# A minibinder for a helix-and-loop site on a DUF4142 domain-containing protein

The target is a DUF4142 domain-containing protein from Bacteroidota. The site poses a mixed problem: a greasy strip along a helix and its neighboring loop, bordered by positively charged side chains. A binder has to cover the first without putting the wrong charge beside the second. Every structure and every outcome here is computed by a model, not measured at the bench, so whether any of these designs really binds is unknown.

The target sequence: MKSILATLFLCACYFFPQAQSSLKIDRSNYYKIIASENLESINTQIEFVKNSGEKYKEAFEGALMMKKAGLLKGAPNKLKEFKAGRQKLEDILAKTQDNAELRFLRLIIQENAPKILGYHKELEEDHKYIVTNFKTIPEATQQAIRDYSKSSKILSLSDF

The starting minibinder, 85 residues long: MSEVLKKVFEEDEELHDAFEFVKYVMYYNFPGAPPPDDLIEKMSKEEVIELAERYLEYVKENGYENFDKELDELVKELIRRLKEA

Predicted starting complex, target first:
Amino acid sequence: MKSILATLFLCACYFFPQAQSSLKIDRSNYYKIIASENLESINTQIEFVKNSGEKYKEAFEGALMMKKAGLLKGAPNKLKEFKAGRQKLEDILAKTQDNAELRFLRLIIQENAPKILGYHKELEEDHKYIVTNFKTIPEATQQAIRDYSKSSKILSLSDF
Amino acid sequence: MSEVLKKVFEEDEELHDAFEFVKYVMYYNFPGAPPPDDLIEKMSKEEVIELAERYLEYVKENGYENFDKELDELVKELIRRLKEA
Repeated sequence: MKSILATLFLCACYFFPQAQSSLKIDRSNYYKIIASENLESINTQIEFVKNSGEKYKEAFEGALMMKKAGLLKGAPNKLKEFKAGRQKLEDILAKTQDNAELRFLRLIIQENAPKILGYHKELEEDHKYIVTNFKTIPEATQQAIRDYSKSSKILSLSDF
Repeated sequence: MSEVLKKVFEEDEELHDAFEFVKYVMYYNFPGAPPPDDLIEKMSKEEVIELAERYLEYVKENGYENFDKELDELVKELIRRLKEA
């Protein structure tokens, strides 16, 4: 009975492909998950973000995909996921360069990505932008930035 | 793309995937822009060999040999097969 109901529920969702959750991303939970080494949690959060009502959700998805790439086996699989995630994040940043949270997403990926991948060239630019625009950032994201800064070699708590 | 490249990449998906990694790494590090989606379609056999050789040199020069040894062997094999064809 439960499996039949779950199947019908999934089919109903497919019949209404325009239906998306209006839920926003919980920033505290998001930044905890993206900092984790837990592939299952990351995959679950990717699916939540894809179906969320968050503005610029593709950027949040892209950052998670790039984190996920580091947990996959083999350079080809890592590259496919990293490239797809990088494209999603960079496409959004190309459309809006005045969003400090999106620059923070890029900074946390670029600081931790293997240098051979060549994704580390905006660290100083994004650092300066985040510091300059910190007070305009919503409180939950400010807290995530402070938490990240405790272990970052780029960001410092003294910046904020 | 040359007929030799088409044959090699069609016969061995691992060599094709290895070259995709080479292409990505080399373009994002030099000149610092993503490769065009259709780059491989426009490359000659000689250009593919040259980029793959530059990748292996870049790996050695920067101490990246331990990043993925299997990949490095695939890149060497790609070069070997293209030079023999």

On the target, Ala75, Pro76, Leu79 and Phe82 supply much of the helical surface, with Lys83 and Arg86 further along. The loop offers Pro114, Lys115, Ile116, Gly118 and Lys121, with Leu117 close by in a helix. The binder meets them mainly through its second helix, where Asp17, Phe21, Tyr24, Val25, Tyr28 and Asn29 all make contact. Tyr64, Phe67 and Asp68 add contacts from a loop. Each mutant below is made from the working design, the best one so far, and is compared with it.

1. The first mutant carries a single edit, F21L, in the middle of the binder's second helix. Phe21 lies against the target's Ala75, Leu79 and Leu117, an entirely nonpolar neighborhood. The mutant is far inferior by the score, and the starting design remains the working design. The model cannot place the mutant with confidence, so no new contacts can be read. Leucine is also nonpolar, but it is smaller and lacks the aromatic ring, which suggests that this pocket needs the bulk of phenylalanine.

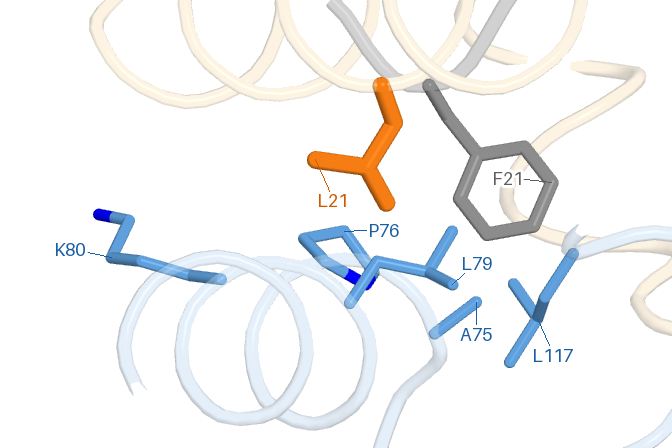
Binder edit F21L beside the target's Ala75, Leu79 and Leu117, with the old side chain in gray, the new one in orange and the target's residues in blue. Dashes in these pictures mark polar contacts in a single prediction; the text goes by what most predictions agree on, which may be fewer bonds.

2. Three edits come together: Y24W, V25M and F67L. Tyr24 packs against the target's Leu79, Phe82 and Lys83 and hydrogen-bonds to Arg86; Val25 and Phe67 both rest on Ile116, and Phe67 also covers Pro114. The prediction puts this mutant far behind, and the working design stands. Its pose is too uncertain to show what the new side chains do. All three replacements are nonpolar or aromatic, so greasiness alone is apparently not enough; a change of size at several contacts may be the trouble, though no single edit can be blamed.

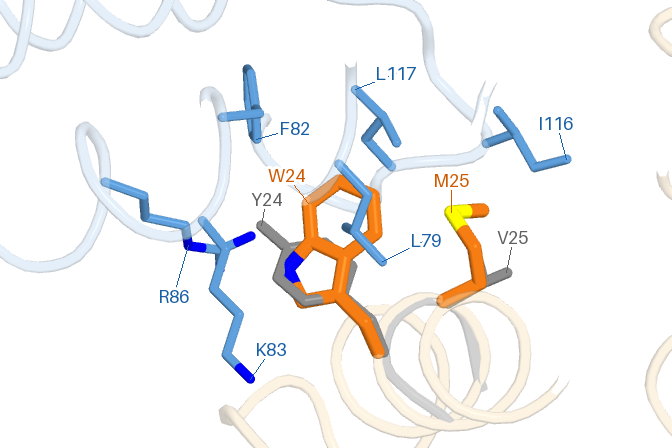
Binder edits Y24W and V25M, laid onto the earlier design's pose, near the target's Leu79, Phe82, Lys83, Arg86 and Ile116.

3. The next mutant combines Y24F, N29L and L71E. Tyr24 has the contacts just described, the side chain of Asn29 hydrogen-bonds to the backbone of the target's Ile116, and Leu71, in the fourth helix, only grazes Ala75. A large loss is predicted, and nothing is carried forward. No reliable placement emerges for the new residues. Phenylalanine lacks tyrosine's hydroxyl and leucine has no polar group, so lost hydrogen bonding is a reasonable inference, with the shares of the three edits unresolved.

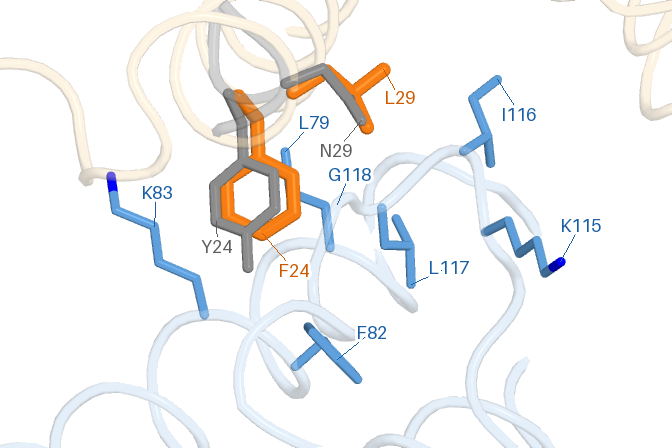
Binder edits Y24F and N29L, laid onto the earlier design's pose, near the target's Leu79, Arg86, Lys115 and Ile116.

4. P31R is a lone edit near the end of the second helix. Pro31 has no lasting contact with the target. The mutant ranks far higher than the starting design and becomes the working design. Arg31 does not settle against the target either, so direct contacts do not explain the gain. Arginine generally fits a helix better than proline does, so the benefit may come through the binder's own shape, but that is only an inference.

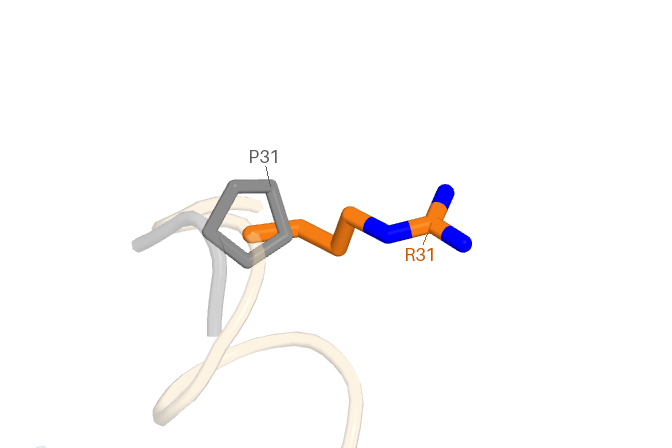
Binder edit P31R, with no target residue close enough to be drawn.

5. With Arg31 in place, Y24D, Y58R and L71G are tried together. Tyr24 now packs against the target's Leu79, Lys83 and Leu117 and keeps its hydrogen bond to Arg86. Tyr58 brushes Ile116, and Leu71 now packs against Ala75. The mutant is predicted to impair binding severely, so the working design keeps its place. The model offers no dependable pose. Aspartate is small and charged where tyrosine covers two leucines, and glycine has no side chain to cover Ala75; lost nonpolar contact is the likely theme, shared among the edits in unknown proportion.

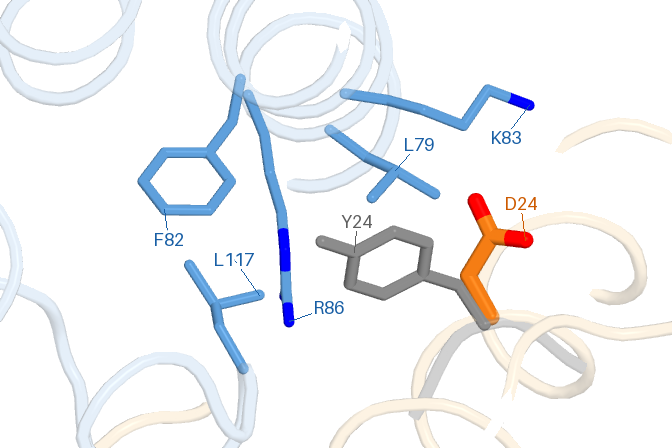
Binder edit Y24D, laid onto the earlier design's pose, near the target's Leu79, Lys83, Arg86 and Leu117.

6. N62K is made alone, in the third helix, where Asn62 has no steady contact with the target. By the score the mutant is inferior, and the edit is dropped. Lys62 finds no steady partner on the target either. The edit adds a positive charge, but the contacts give no reason for the loss.

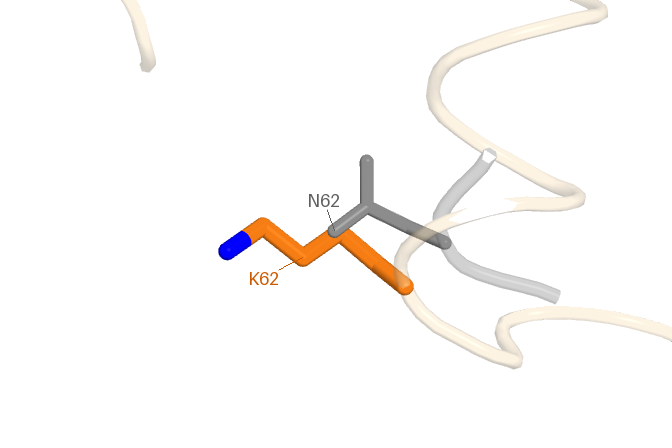
Binder edit N62K, with no target residue close enough to be drawn.

7. D17Y, Y24M and Y28W alter three positions along the second helix. Asp17 packs against the target's Pro76, Tyr24 holds its place by Leu79, Lys83, Leu117 and Arg86, and Tyr28 lies on Arg86 while its backbone hydrogen-bonds to Lys121. The outcome is a large predicted loss, and the working design is unchanged. The new side chains have no trustworthy positions. Methionine cannot supply the ring or hydroxyl of Tyr24, and tryptophan is bulkier than Tyr28; either could matter, and the mutant does not separate them.

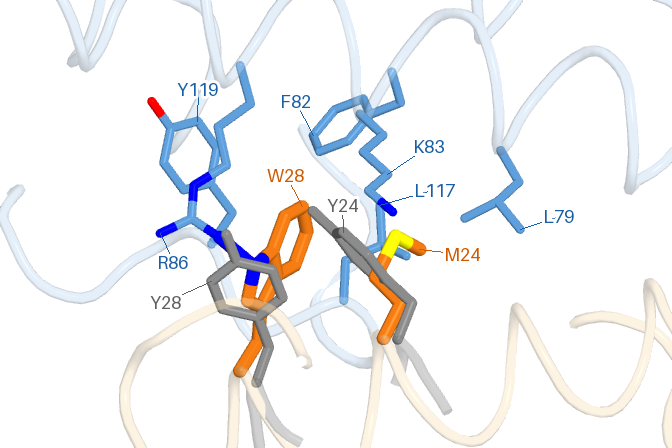
Binder edits Y28W and Y24M near the target's Leu79, Lys83, Arg86, Leu117 and Tyr119.

8. This mutant joins D17E, E20K and V59I. Asp17 packs against the target's Pro76, while Glu20 and Val59 make only marginal contact with Leu79 and Ile116. The mutant comes out behind in the prediction and is set aside. All three replacements keep their predecessors' contacts, but Asp68, elsewhere in the binder, loses both its packing on Ala75 and its hydrogen bond to that residue's backbone. That loss fits the lower rank, though which edit provokes it is unknown.

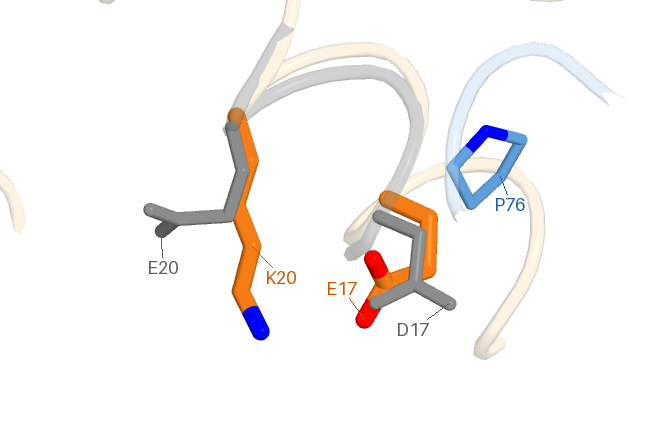
Binder edits D17E and E20K near the target's Pro76.

9. D17E and E20K return, this time with Y28F. Tyr28 packs against the target's Arg86 and hydrogen-bonds to Lys121 through its backbone; Asp17 and Glu20 sit by Pro76 and Leu79 as before. This mutant ranks far lower than the working design, which continues unaltered. The model has no confidence in its placement. Phenylalanine removes only a hydroxyl, and the bond to Lys121 does not come from the side chain, so the contacts do not explain so large a drop.

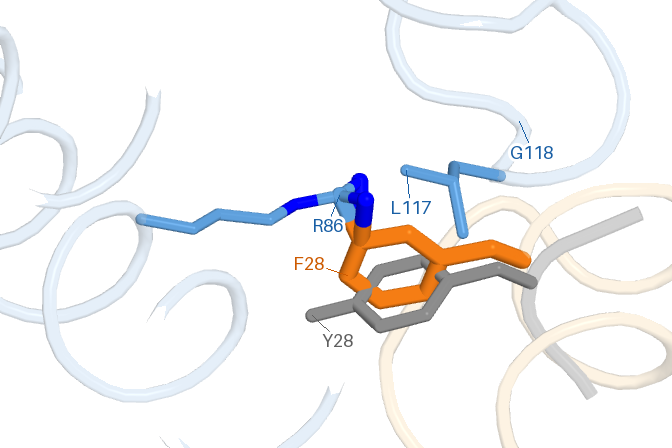
Binder edit Y28F near the target's Arg86, Leu117 and Gly118.

10. N29Y is tested by itself. The side chain of Asn29 hydrogen-bonds to the backbone of the target's Ile116. The score hardly distinguishes the mutant from the working design, which is retained. Tyr29 makes no steady contact, and the neighboring Tyr28 loses its backbone hydrogen bond to Lys121. Why two missing hydrogen bonds cost so little is not clear from the contacts.

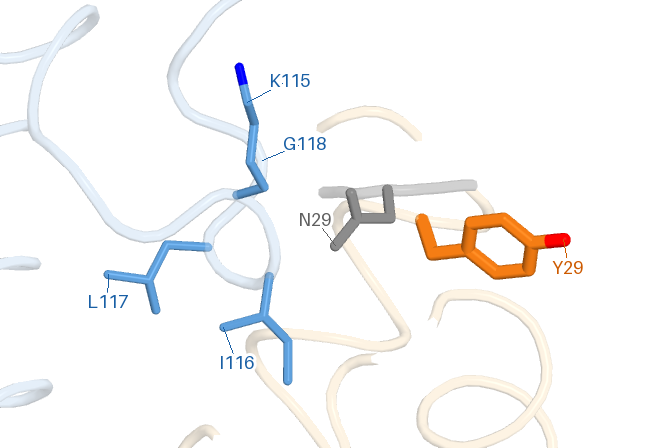
Binder edit N29Y near the target's Lys115, Ile116, Leu117 and Gly118.

11. D17V, again a single edit, replaces the acid that packs against the target's Pro76. A loss is predicted, and the working design stays. Val17 still covers Pro76, and Tyr24 gains contact with Phe82. Against that, Phe21 comes away from Ala75, and Asp68 loses its packing and hydrogen bond there. The weakened grip around Ala75 probably outweighs the new contact.

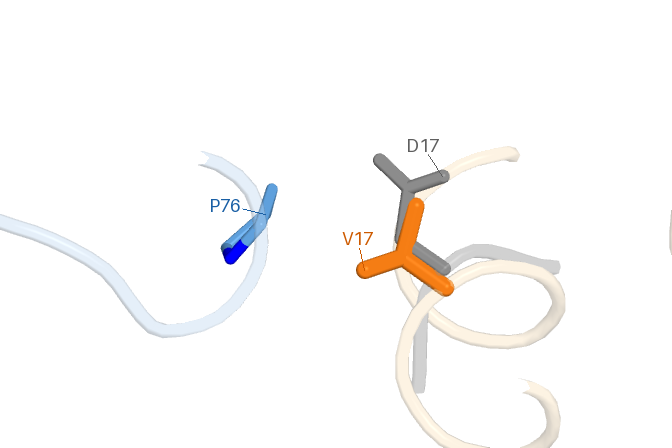
Binder edit D17V near the target's Pro76.

12. D17S, Y24R and D68R are combined. Asp17 touches the target's Pro76, Tyr24 packs against Leu79, Lys83 and Leu117 and hydrogen-bonds to Arg86, and Asp68 both packs on Ala75 and hydrogen-bonds to its backbone. The mutant is far inferior by the score and is not kept. Its pose is unresolved. Arginine at position 24 would bring positive charge towards Lys83 and Arg86, so repulsion is a plausible contributor, but the other two edits confound the result.

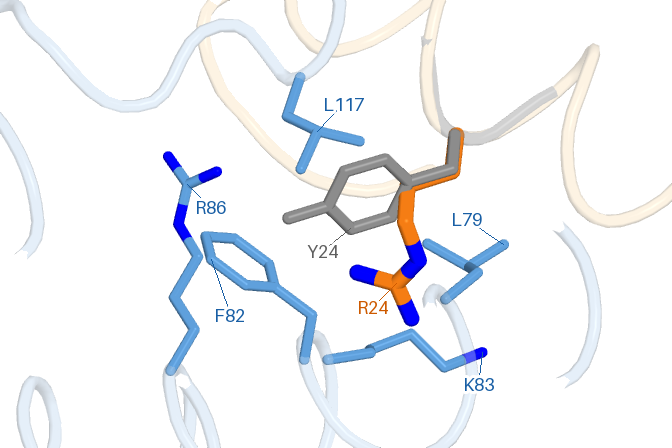
Binder edit Y24R, laid onto the earlier design's pose, near the target's Leu79, Lys83, Arg86 and Leu117.

13. D17S, V25A and Y28F are made together. Asp17 packs against the target's Pro76, Val25 against Ile116 and Tyr28 against Arg86, with the Tyr28 backbone bonded to Lys121. Binding is predicted to be much impaired, and the working design holds. No contacts can be assigned with confidence. Serine and alanine are smaller than the residues they replace, so thinner coverage is one possible cause, not an isolated one.

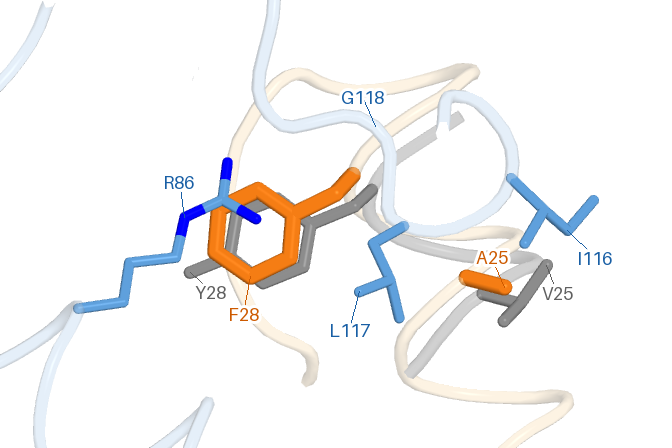
Binder edits Y28F and V25A near the target's Arg86, Ile116, Leu117 and Gly118.

14. N29Q returns to the asparagine whose side chain hydrogen-bonds to the backbone of the target's Ile116. Glutamine has the same amide group on a longer side chain. The mutant ranks lower, and Asn29 is kept. Gln29 merely skims Lys115, Ile116 and Gly118, and the Tyr28 backbone bond to Lys121 disappears. The extra length may spoil the fit, although N29Y loses the same two bonds without a clear penalty.

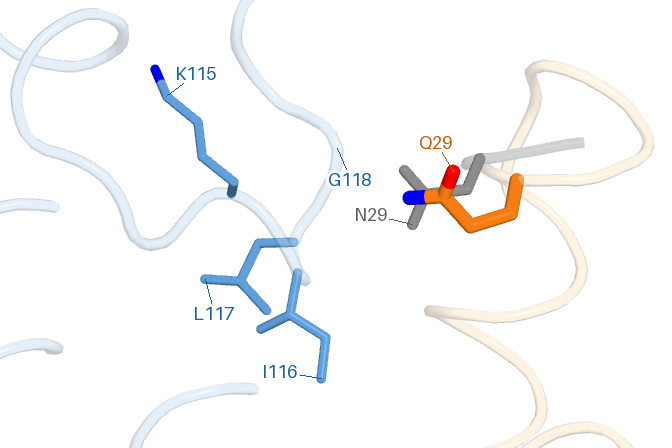
Binder edit N29Q near the target's Lys115, Ile116, Leu117 and Gly118.

15. Y28M, L51M and N62K come as a set. Tyr28 packs against the target's Arg86 and makes its backbone hydrogen bond to Lys121; Leu51 and Asn62 have no steady contact with the target. The mutant comes out far ahead in the prediction and becomes the working design. Met28 keeps both of Tyr28's contacts and adds packing on Gly118 and Tyr119. Pro34 gains contact with Arg86, while Tyr24 gives up its hydrogen bond there. Methionine's flexible, nonpolar side chain may explain the wider contact, but the share of L51M is unknown, and N62K alone ranks lower in its earlier test.

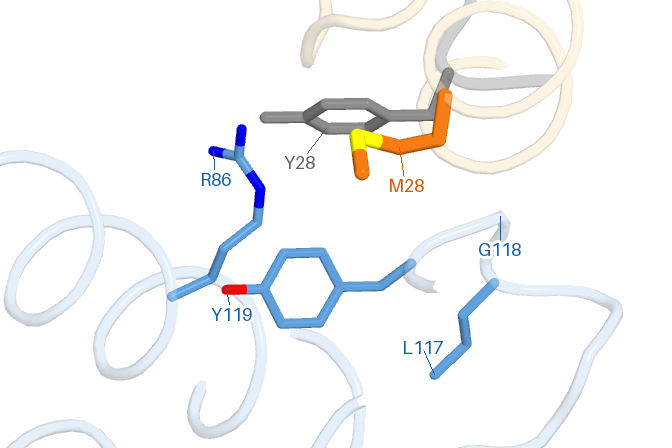
Binder edit Y28M near the target's Arg86, Leu117, Gly118 and Tyr119.

The best design overall is this last one, which carries P31R, Y28M, L51M and N62K and is predicted to be far superior to the start: MSEVLKKVFEEDEELHDAFEFVKYVMYMNFRGAPPPDDLIEKMSKEEVIEMAERYLEYVKEKGYENFDKELDELVKELIRRLKEA

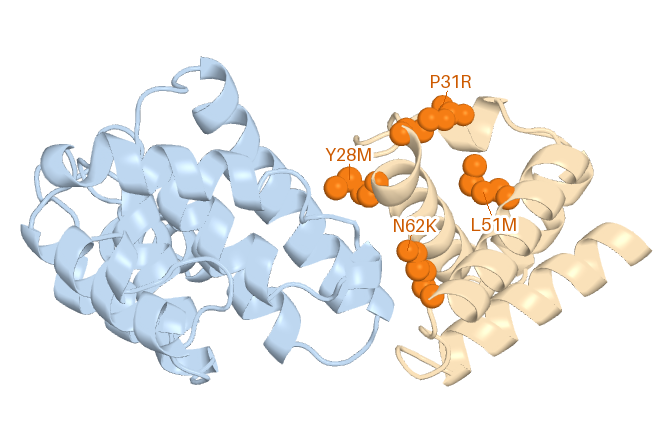
The whole final complex, with the target in pale blue, the binder in pale orange and the side chains that differ from the start as orange spheres.

What this target wants from a binder, as far as the predictions go, is a well-fitted second helix supported by a loop. Position 21 gives the clearest lesson: they favor phenylalanine against Ala75, Leu79 and Leu117, since leucine alone brings a large loss. Tyrosine is the safest choice at position 24, where every replacement fails, though always in company. Its ring seems to matter more than its hydrogen bond to Arg86, which the final design does without.

At position 17, aspartate is favored. Valine alone ranks lower despite still covering Pro76, and the other replacements lose only in combinations. At position 29, asparagine suits the Ile116 backbone; glutamine is worse, yet tyrosine is about equal, so the hydrogen bond is useful rather than proven essential. Position 28 accepts methionine in the best design, while phenylalanine and tryptophan appear only in losing sets. Val25 and Phe67 cover Ile116 in the final design and are best left alone, though neither is tested singly.

Away from the contacts, P31R shows that a residue that never touches the target can matter greatly. The predictions advise against trimming the nonpolar surface that covers Leu79, Ile116 and Leu117, and suggest caution about placing positive charge beside Lys83 and Arg86.